Interviewer: The target is a polyketide cyclase from a Bacteroidota bacterium, possibly only one domain of it, and the binder is a minibinder of 94 residues.
Target sequence: MKKDINQKWFFDHTPDKVWDYLTDPKLIAEWLMESDFQPVVGHEFKFTGSGDNCIYDGIAYCKVLDVDPFKHVSYSWRTGPGNGVITVHSVVSWTLTAKDNGTELELSHTGFTDIKDADAHREGWTQLGERFVNRLNEVYQNETTNT
Starting binder sequence: GPPFFGDNVLWYYRVGIMSLKEIAEEKLKIVDLAKGDAKFFNKILNNLSKLAKEVKDEEVLKKVEELKKMKDPGSEKSRKKMREILELIIKKLQ
How does the starting design sit on the target?

Designer: It uses an N-terminal loop and three helices. In the loop, the binder's Phe4 and Phe5 settle among target residues that include Tyr56, Trp77 and Ala120, while Asp7 lies against Gly51 and hydrogen-bonds to the backbone of Asp52. Helix 1 brings Trp11, Tyr12 and Val15 to the target's Ala120, Glu123 and Ile55. Helix 2 places Lys27 and Ile30 near Cys54, and Leu33 near Val85. Helix 3 adds Phe40 beside Gly82 and Asn83, a salt bridge from Lys43 to Asp52, and Asn47 beside Asn53 and Cys54. Every statement here about structure or binding comes from computer prediction, not from measurement.

Interviewer: Start in the loop. Would the binder be expected to bind better or worse after p.Asp7Gly?

Designer: Worse, according to the predictions, so the starting design remains the running best. Asp7 gives up its contact with the target's Gly51 and its hydrogen bond to the backbone of Asp52, and Gly7 makes only faint contact there. Nearby, Phe4 loses its backbone hydrogen bond to Asn53, though Gly6 gains backbone bonds to Gly51 and Asp52. The likely reason is that glycine has no side chain to replace the acid's polar contact.

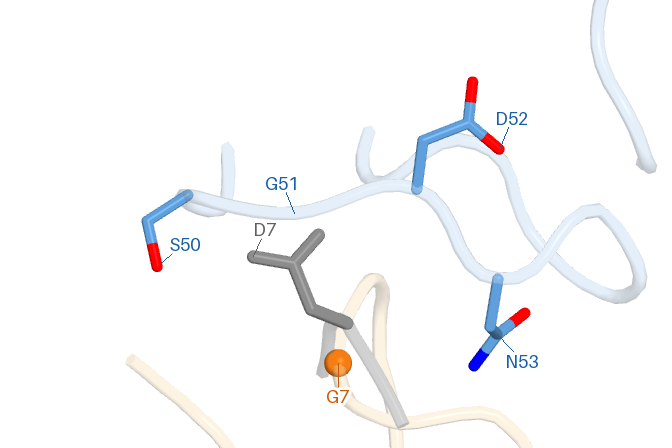
Close-up of p.Asp7Gly, with the old side chain in gray, the new one in orange and the target's Ser50, Gly51, Asp52 and Asn53 in blue. Only one of the repeated predictions is pictured each time, with dashes for its possible hydrogen bonds; the text follows the consensus of the predictions, so the two can differ.

Interviewer: Now the first residue. Is the p.Gly1Pro mutant worth synthesizing if my goal is a tighter predicted fit?

Designer: Probably not; predicted binding looks about the same, and the mutation is not carried forward. Gly1 had a backbone hydrogen bond to the target's Arg131. Pro1 loses it and only grazes Leu32 and Met33, while neighboring Pro2 gains contact with Leu32. Phe5 also loses a backbone bond to Gly51. My inference is that a little added nonpolar contact offsets the lost polar ones.

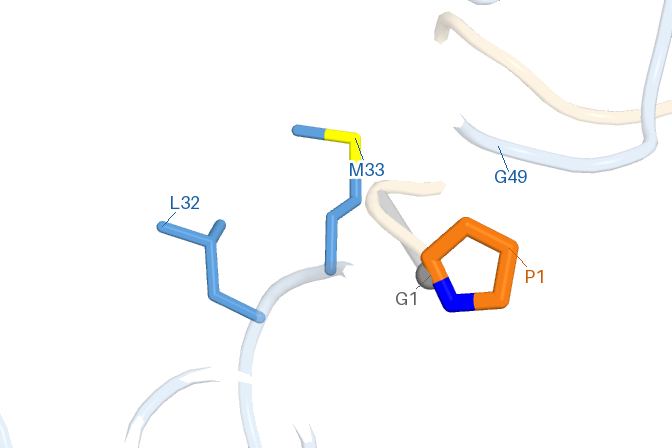
Close-up of p.Gly1Pro beside the target's Leu32, Met33 and Gly49.

Interviewer: Rate p.Gly1Pro + p.Val15Lys + p.Phe40Tyr + p.Asn47Gln, which spans the loop, helix 1 and helix 3: helps, hurts, or neutral?

Designer: Helps, the predictions say, and this mutant becomes the running best. Pro1 now rests on the target's Glu30 and Trp31. Val15 only touched Glu123, whereas Lys15 also forms a salt bridge with it. Tyr40 swaps Phe40's contact with Gly82 for a side-chain hydrogen bond to the backbone of Pro81, and keeps Asn83. Gln47 keeps Asn47's neighbors, Asn53 and Cys54, and adds a hydrogen bond to the backbone of Asp52. The added polar and charged contacts plausibly account for the gain. p.Gly1Pro alone looked neutral, but how the other three share the credit is unresolved.

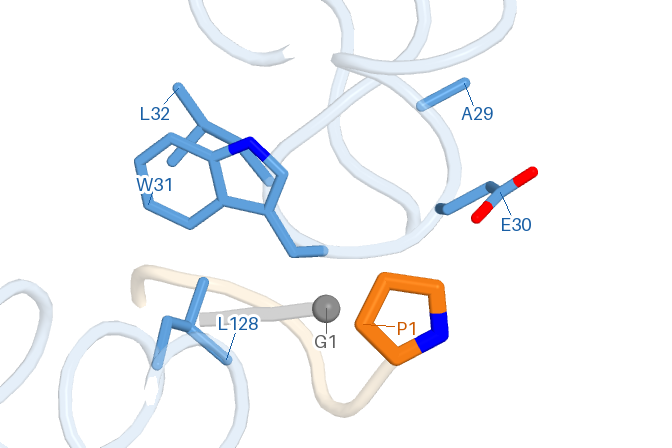
Close-up of p.Gly1Pro, with the old binder laid onto the new pose, near the target's Glu30, Trp31, Leu32 and Leu128.

Interviewer: From that new background, is p.Trp11Phe in helix 1 expected to be affinity-enhancing or affinity-reducing?

Designer: Expected to be neither, so Trp11 stays in the running best. Trp11 lies against the target's Glu123, and Phe11 does the same. Elsewhere the changes are small and mixed: Phe5 gains Gly58, while Pro1 loses Glu30. Presumably one large aromatic ring can stand in for another here.

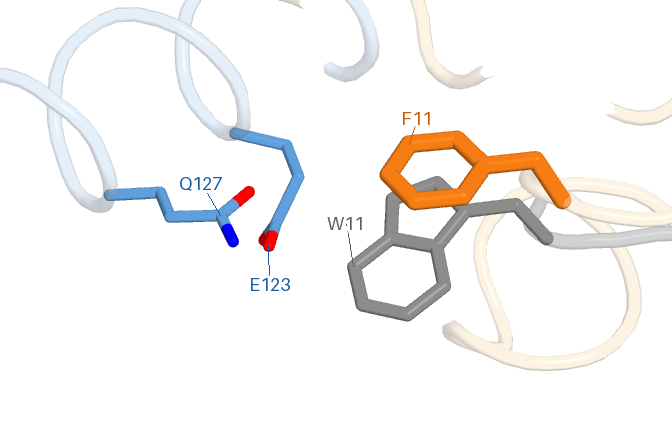
Close-up of p.Trp11Phe beside the target's Glu123 and Gln127.

Interviewer: How does p.Pro1Tyr + p.Asn8Arg + p.Lys15Glu + p.Asp37Val change predicted affinity for the target?

Designer: Probably lowers it, by a large margin, and the running best is unchanged. In the running best, Pro1 touches the target's Glu30 and Trp31, Lys15 pairs with Glu123, and Asn8 and Asp37 sit at the edge, with little contact to Asn53 and Asn83. The mutant has no reliably predicted placement, so there are no new contacts to read. One suspect is p.Lys15Glu, which would set a negative charge facing the negative Glu123, but four mutations came together and none can be singled out.

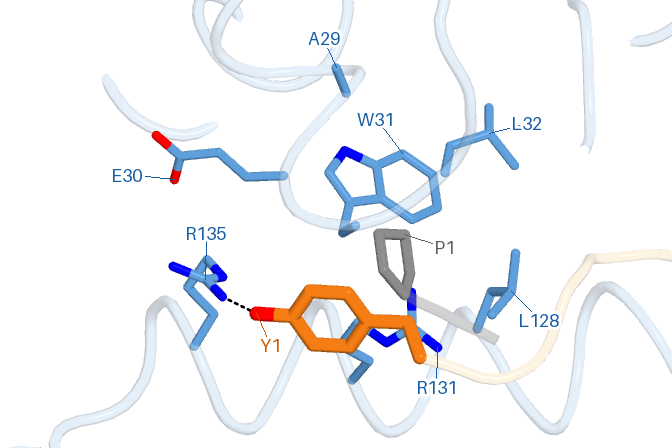
Close-up of p.Pro1Tyr near the target's Glu30, Trp31, Leu128 and Arg131.

Interviewer: Back to the loop: I'm thinking about p.Asp7Gly again, this time in the running best. Worth it?

Designer: Probably not; binding is predicted to fall, and by much more than it did in the starting design. The running best keeps Asp7. That residue lies against the target's Gly51, and Gly7 makes no firm contact. Tyr12 and Gln47 pick up contacts with Asn53 and Asp52, yet Pro1 loses Glu30 and Trp31, and Pro2 loses Gln127. Glycine is also more flexible than aspartate, which may loosen how the loop is held.

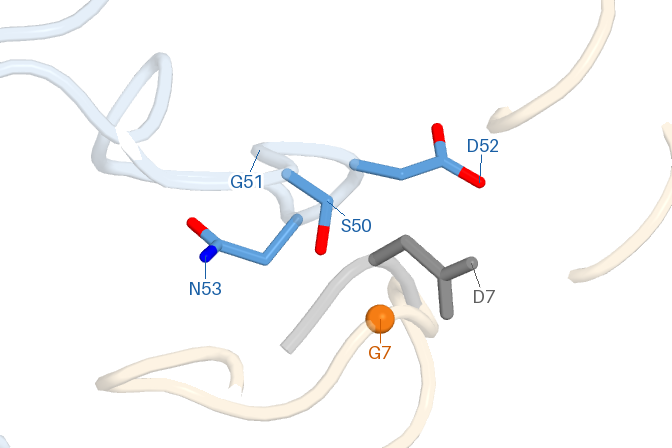
Close-up of p.Asp7Gly in the later background, with the target's Ser50, Gly51, Asp52 and Asn53.

Interviewer: Would the binder be expected to bind better or worse after p.Lys43Pro in helix 3?

Designer: Far worse, as modelled, so Lys43 stays. It forms a salt bridge with the target's Asp52, which proline cannot make. The mutant also has no trustworthy pose. Proline tends to break helices, so the damage may reach beyond the lost charge pair.

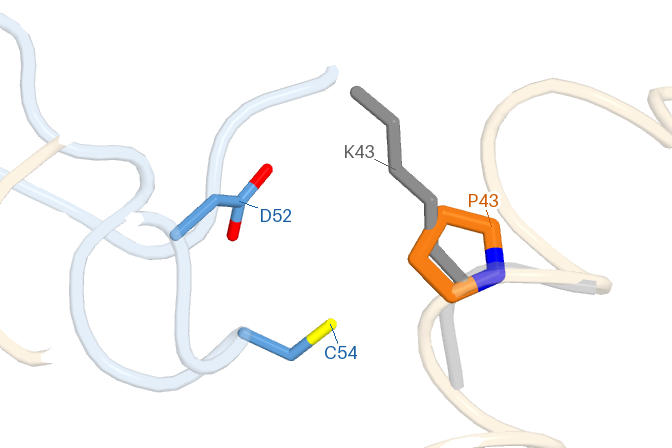
Close-up of p.Lys43Pro, laid onto the earlier design's pose, near the target's Asp52 and Cys54.

Interviewer: Is the p.Lys15His mutant in helix 1 worth synthesizing if I want a gain in predicted affinity?

Designer: Probably not; computed binding is about unchanged, and Lys15 is kept. Lys15 has a salt bridge with the target's Glu123. His15 still touches Glu123 and hydrogen-bonds to both it and Gln127. Other contacts shift in both directions, with Trp11 gaining Ala120 and Val9 losing Ile55. It seems that a different polar side chain can also satisfy Glu123.

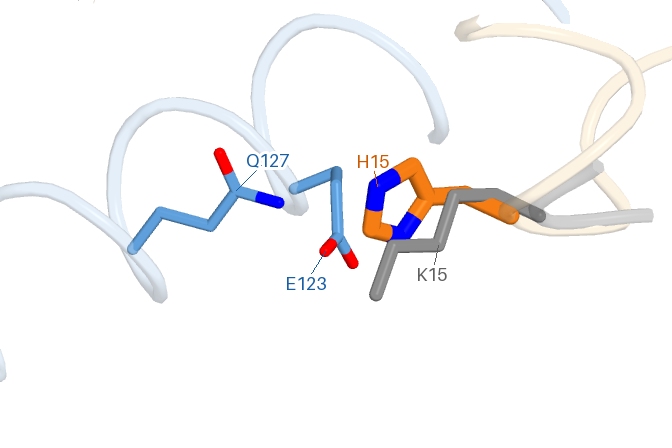
Close-up of p.Lys15His beside the target's Glu123 and Gln127.

Interviewer: Rate p.Ile44Leu, in helix 3: helps, hurts, or neutral?

Designer: Neutral, on the predictions, and the running best stands. Ile44 has little contact with the target's Cys54; Leu44 reaches it more fully, and Leu33 gains contact with Pro81. The two side chains are equally large and equally nonpolar, so a small effect is unsurprising.

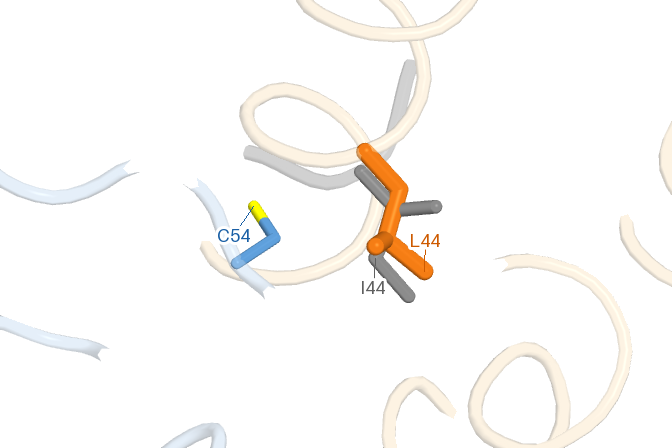
Close-up of p.Ile44Leu beside the target's Cys54.

Interviewer: Is p.Tyr40Gln, also in helix 3, expected to be affinity-enhancing or affinity-reducing?

Designer: Expected to be strongly reducing, so Tyr40 stays. Its side chain hydrogen-bonds to the backbone of the target's Pro81 and rests against Asn83. Gln40 loses the bond and most of the Asn83 contact. At the far end of the interface, Pro1 also loses Glu30 and Trp31. Glutamine is polar but lacks an aromatic ring, which suggests that polarity alone is not enough here.

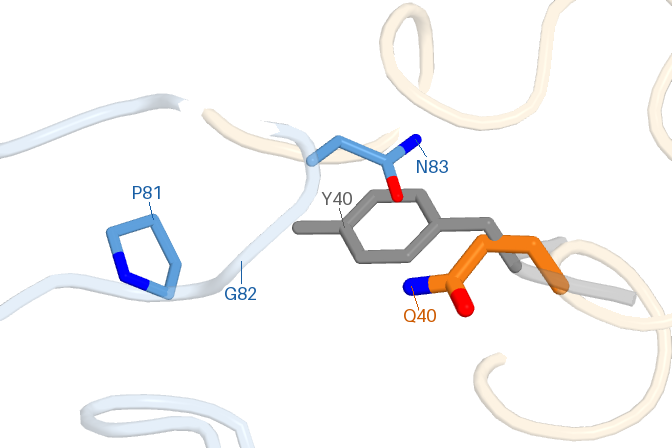
Close-up of p.Tyr40Gln near the target's Pro81, Gly82 and Asn83.

Interviewer: How does p.Leu33Val in helix 2 change predicted affinity for the target?

Designer: Probably lowers it, so Leu33 is retained. The contacts explain little: the backbone hydrogen bond to the target's Asn83 and the contact with Val85 both survive, and Val33 even adds contact with Asn83. One possible cost is that the binder's Glu26 now comes close to the target's Asp114, and their like charges should repel.

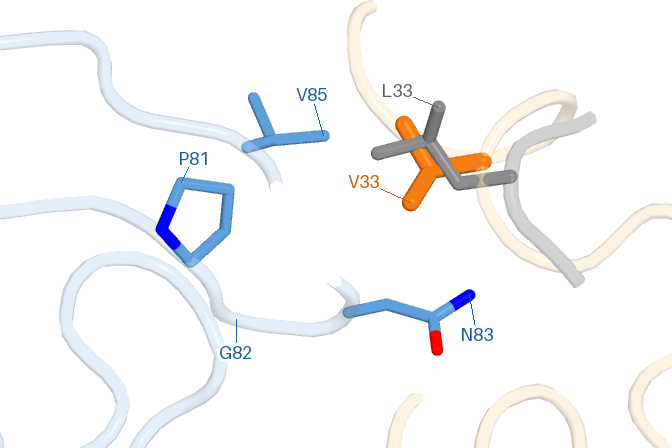
Close-up of p.Leu33Val near the target's Pro81, Asn83 and Val85.

Interviewer: I'm thinking about p.Asp7Ile for the loop. Worth it?

Designer: Probably not; a large drop in binding is predicted, and Asp7 is kept. Ile7 loses the contact with the target's Gly51 and sits only loosely near Ser50 and Asp52. As with glycine in this background, Pro1 loses Glu30 and Trp31, and Pro2 loses Gln127. Both replacements remove the polar acid, so that polarity may be what matters.

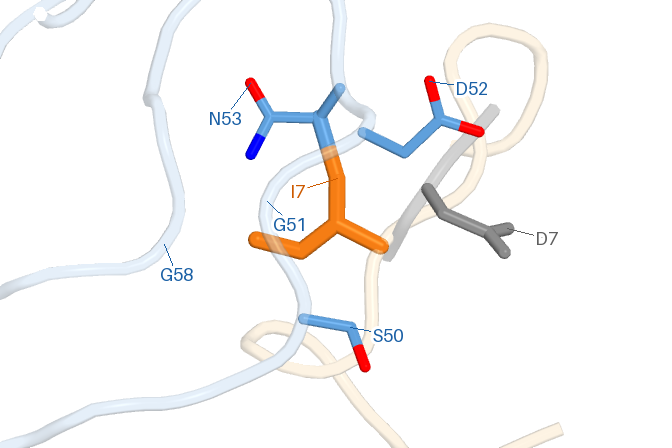
Close-up of p.Asp7Ile with the target's Ser50, Gly51, Asp52 and Asn53.

Interviewer: Would the binder be expected to bind better or worse after p.Tyr12Leu in helix 1?

Designer: Better, by prediction, and this mutant becomes the running best. The contact list alone would not suggest it. Tyr12 hydrogen-bonds to the target's Asn53 and touches Ile55, Tyr56 and Ala120; Leu12 keeps only Ile55. Gly6 and Val9 each lose a contact too. Perhaps a purely nonpolar side chain suits Ile55 better, but that is a tentative reading.

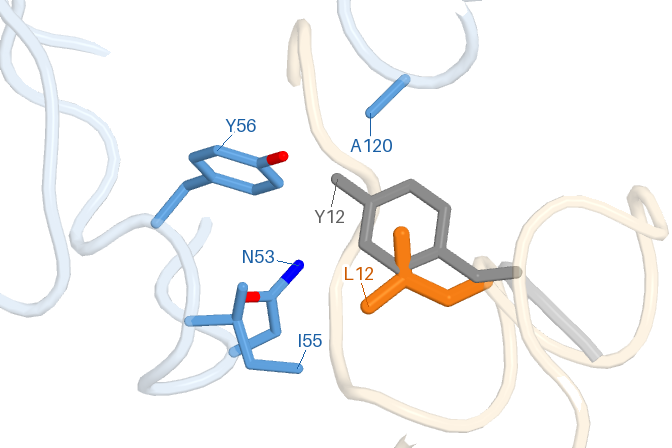
Close-up of p.Tyr12Leu near the target's Asn53, Ile55, Tyr56 and Ala120.

Interviewer: With Leu12 in place, is the p.Pro3Asn + p.Phe5Ile + p.Tyr40His + p.Lys43Gln mutant worth synthesizing if I want predicted binding to improve?

Designer: No, it is predicted to bind far worse, and the running best is unchanged. Asn3 trades contact with the target's Gly51 for a hydrogen bond to Ser50. Ile5 keeps Tyr56, Ala120 and His121 but loses Thr79 and a backbone hydrogen bond to Asn53. His40 has no lasting contact, where Tyr40 had Pro81 and Asn83. Gln43 loses the salt bridge with Asp52, as an uncharged side chain must. The losses at 40 and 43 are plausible contributors, but the four effects cannot be separated.

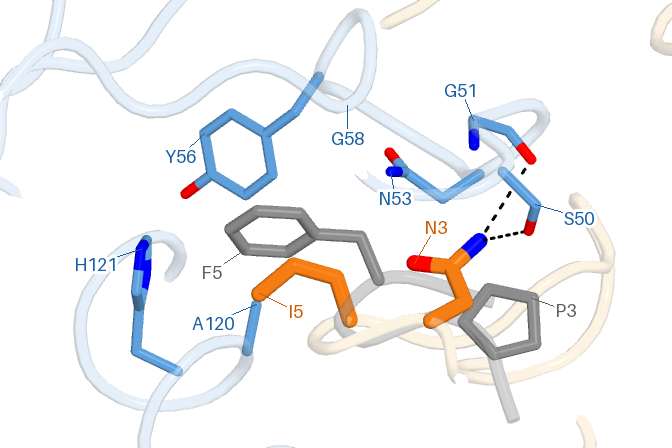
Close-up of p.Pro3Asn and p.Phe5Ile near the target's Ser50, Gly51, Asn53, Tyr56 and His121.

Interviewer: Rate p.Lys27Ile, in helix 2: helps, hurts, or neutral?

Designer: Helps, in the modelling, and it is carried forward as the running best. Lys27 has a side-chain hydrogen bond to the backbone of the target's Asn53. Ile27 gives that up and presses on Cys54 instead, while Val9 gains contact with Ile55. A nonpolar side chain probably suits this patch better than a charged one.

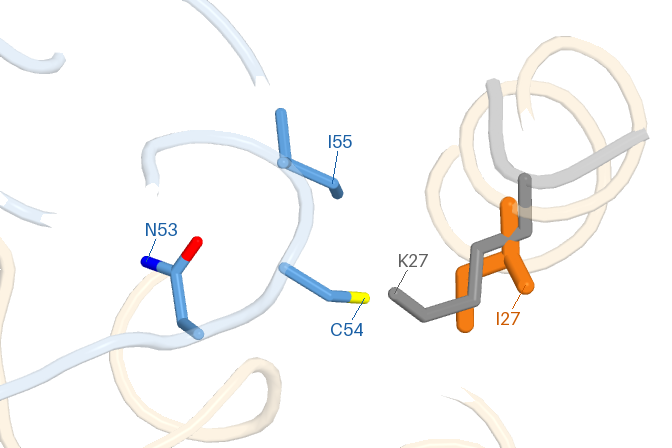
Close-up of p.Lys27Ile near the target's Asn53, Cys54 and Ile55.

Interviewer: Is p.Phe4Tyr + p.Lys15Asn + p.Tyr40Glu + p.Lys43Pro expected to be affinity-enhancing or affinity-reducing?

Designer: Expected to be sharply reducing, so the running best stands. There, Phe4 is surrounded by the target's Leu32, Met33, Trp77, His121, Gly124, Trp125 and Leu128; Lys15 pairs with Glu123, Tyr40 with the backbone of Pro81, and Lys43 with Asp52. The mutant has no dependable pose, so its contacts are unknown. p.Lys43Pro was just as damaging alone in an earlier background and may suffice to explain this; the other three cannot be judged.

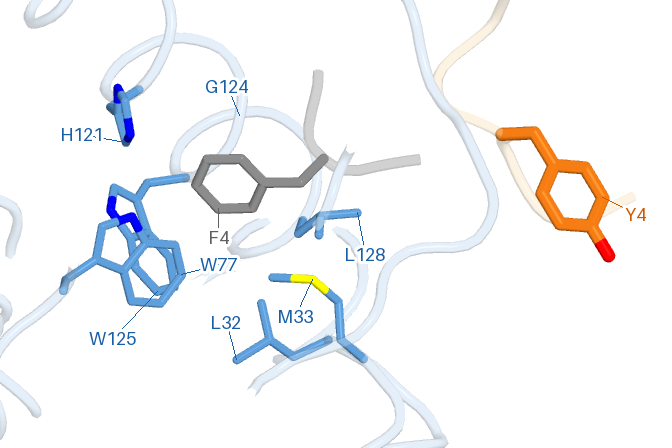
Close-up of p.Phe4Tyr, laid onto the earlier design's pose, with the target's Leu32, Met33, Trp77, Trp125 and Leu128.

Interviewer: Which design ends up as the overall best?

Designer: The one with p.Lys27Ile. Relative to the start it carries p.Gly1Pro, p.Tyr12Leu, p.Val15Lys, p.Lys27Ile, p.Phe40Tyr and p.Asn47Gln, and it is predicted to bind far better.
Final binder sequence: PPPFFGDNVLWLYRKGIMSLKEIAEEILKIVDLAKGDAKYFNKILNQLSKLAKEVKDEEVLKKVEELKKMKDPGSEKSRKKMREILELIIKKLQ

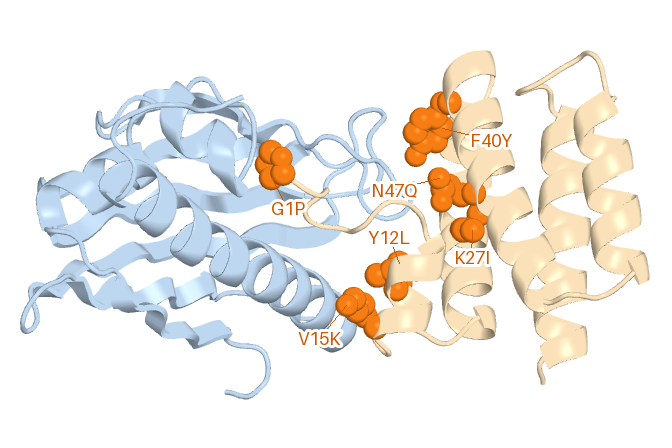
The whole final complex, target in pale blue and binder in pale orange, with the side chains that differ from the start as orange spheres.

Interviewer: So what does this target want from a binder?

Designer: The predictions favor an oily loop, a nonpolar center and well-placed polar contacts around them. In the loop, Phe4 and Phe5 fill the greasy region around the target's Trp77, Trp125 and Tyr56. Keeping them aromatic looks prudent, though they changed only in combinations. Asp7 should stay: glycine and isoleucine both lower predicted binding, even though the final model shows no notable contact for it.

In the middle, near Ile55 and Cys54, nonpolar side chains are favored: leucine at 12 and isoleucine at 27. Leucine at 33 is preferred to valine.

On the rim, position 43 wants a lysine facing Asp52, and proline should be avoided there. Position 40 wants a tyrosine, since glutamine does badly; histidine and glutamate appeared only in failed combinations. At 15, lysine or histidine can serve Glu123, while glutamate is a doubtful choice, tested only alongside other changes. Gln47 arrived in a successful group, so its own value is unproven.

Positions 1, 11 and 44 look tolerant of the single swaps tried: proline for glycine, phenylalanine for tryptophan and leucine for isoleucine.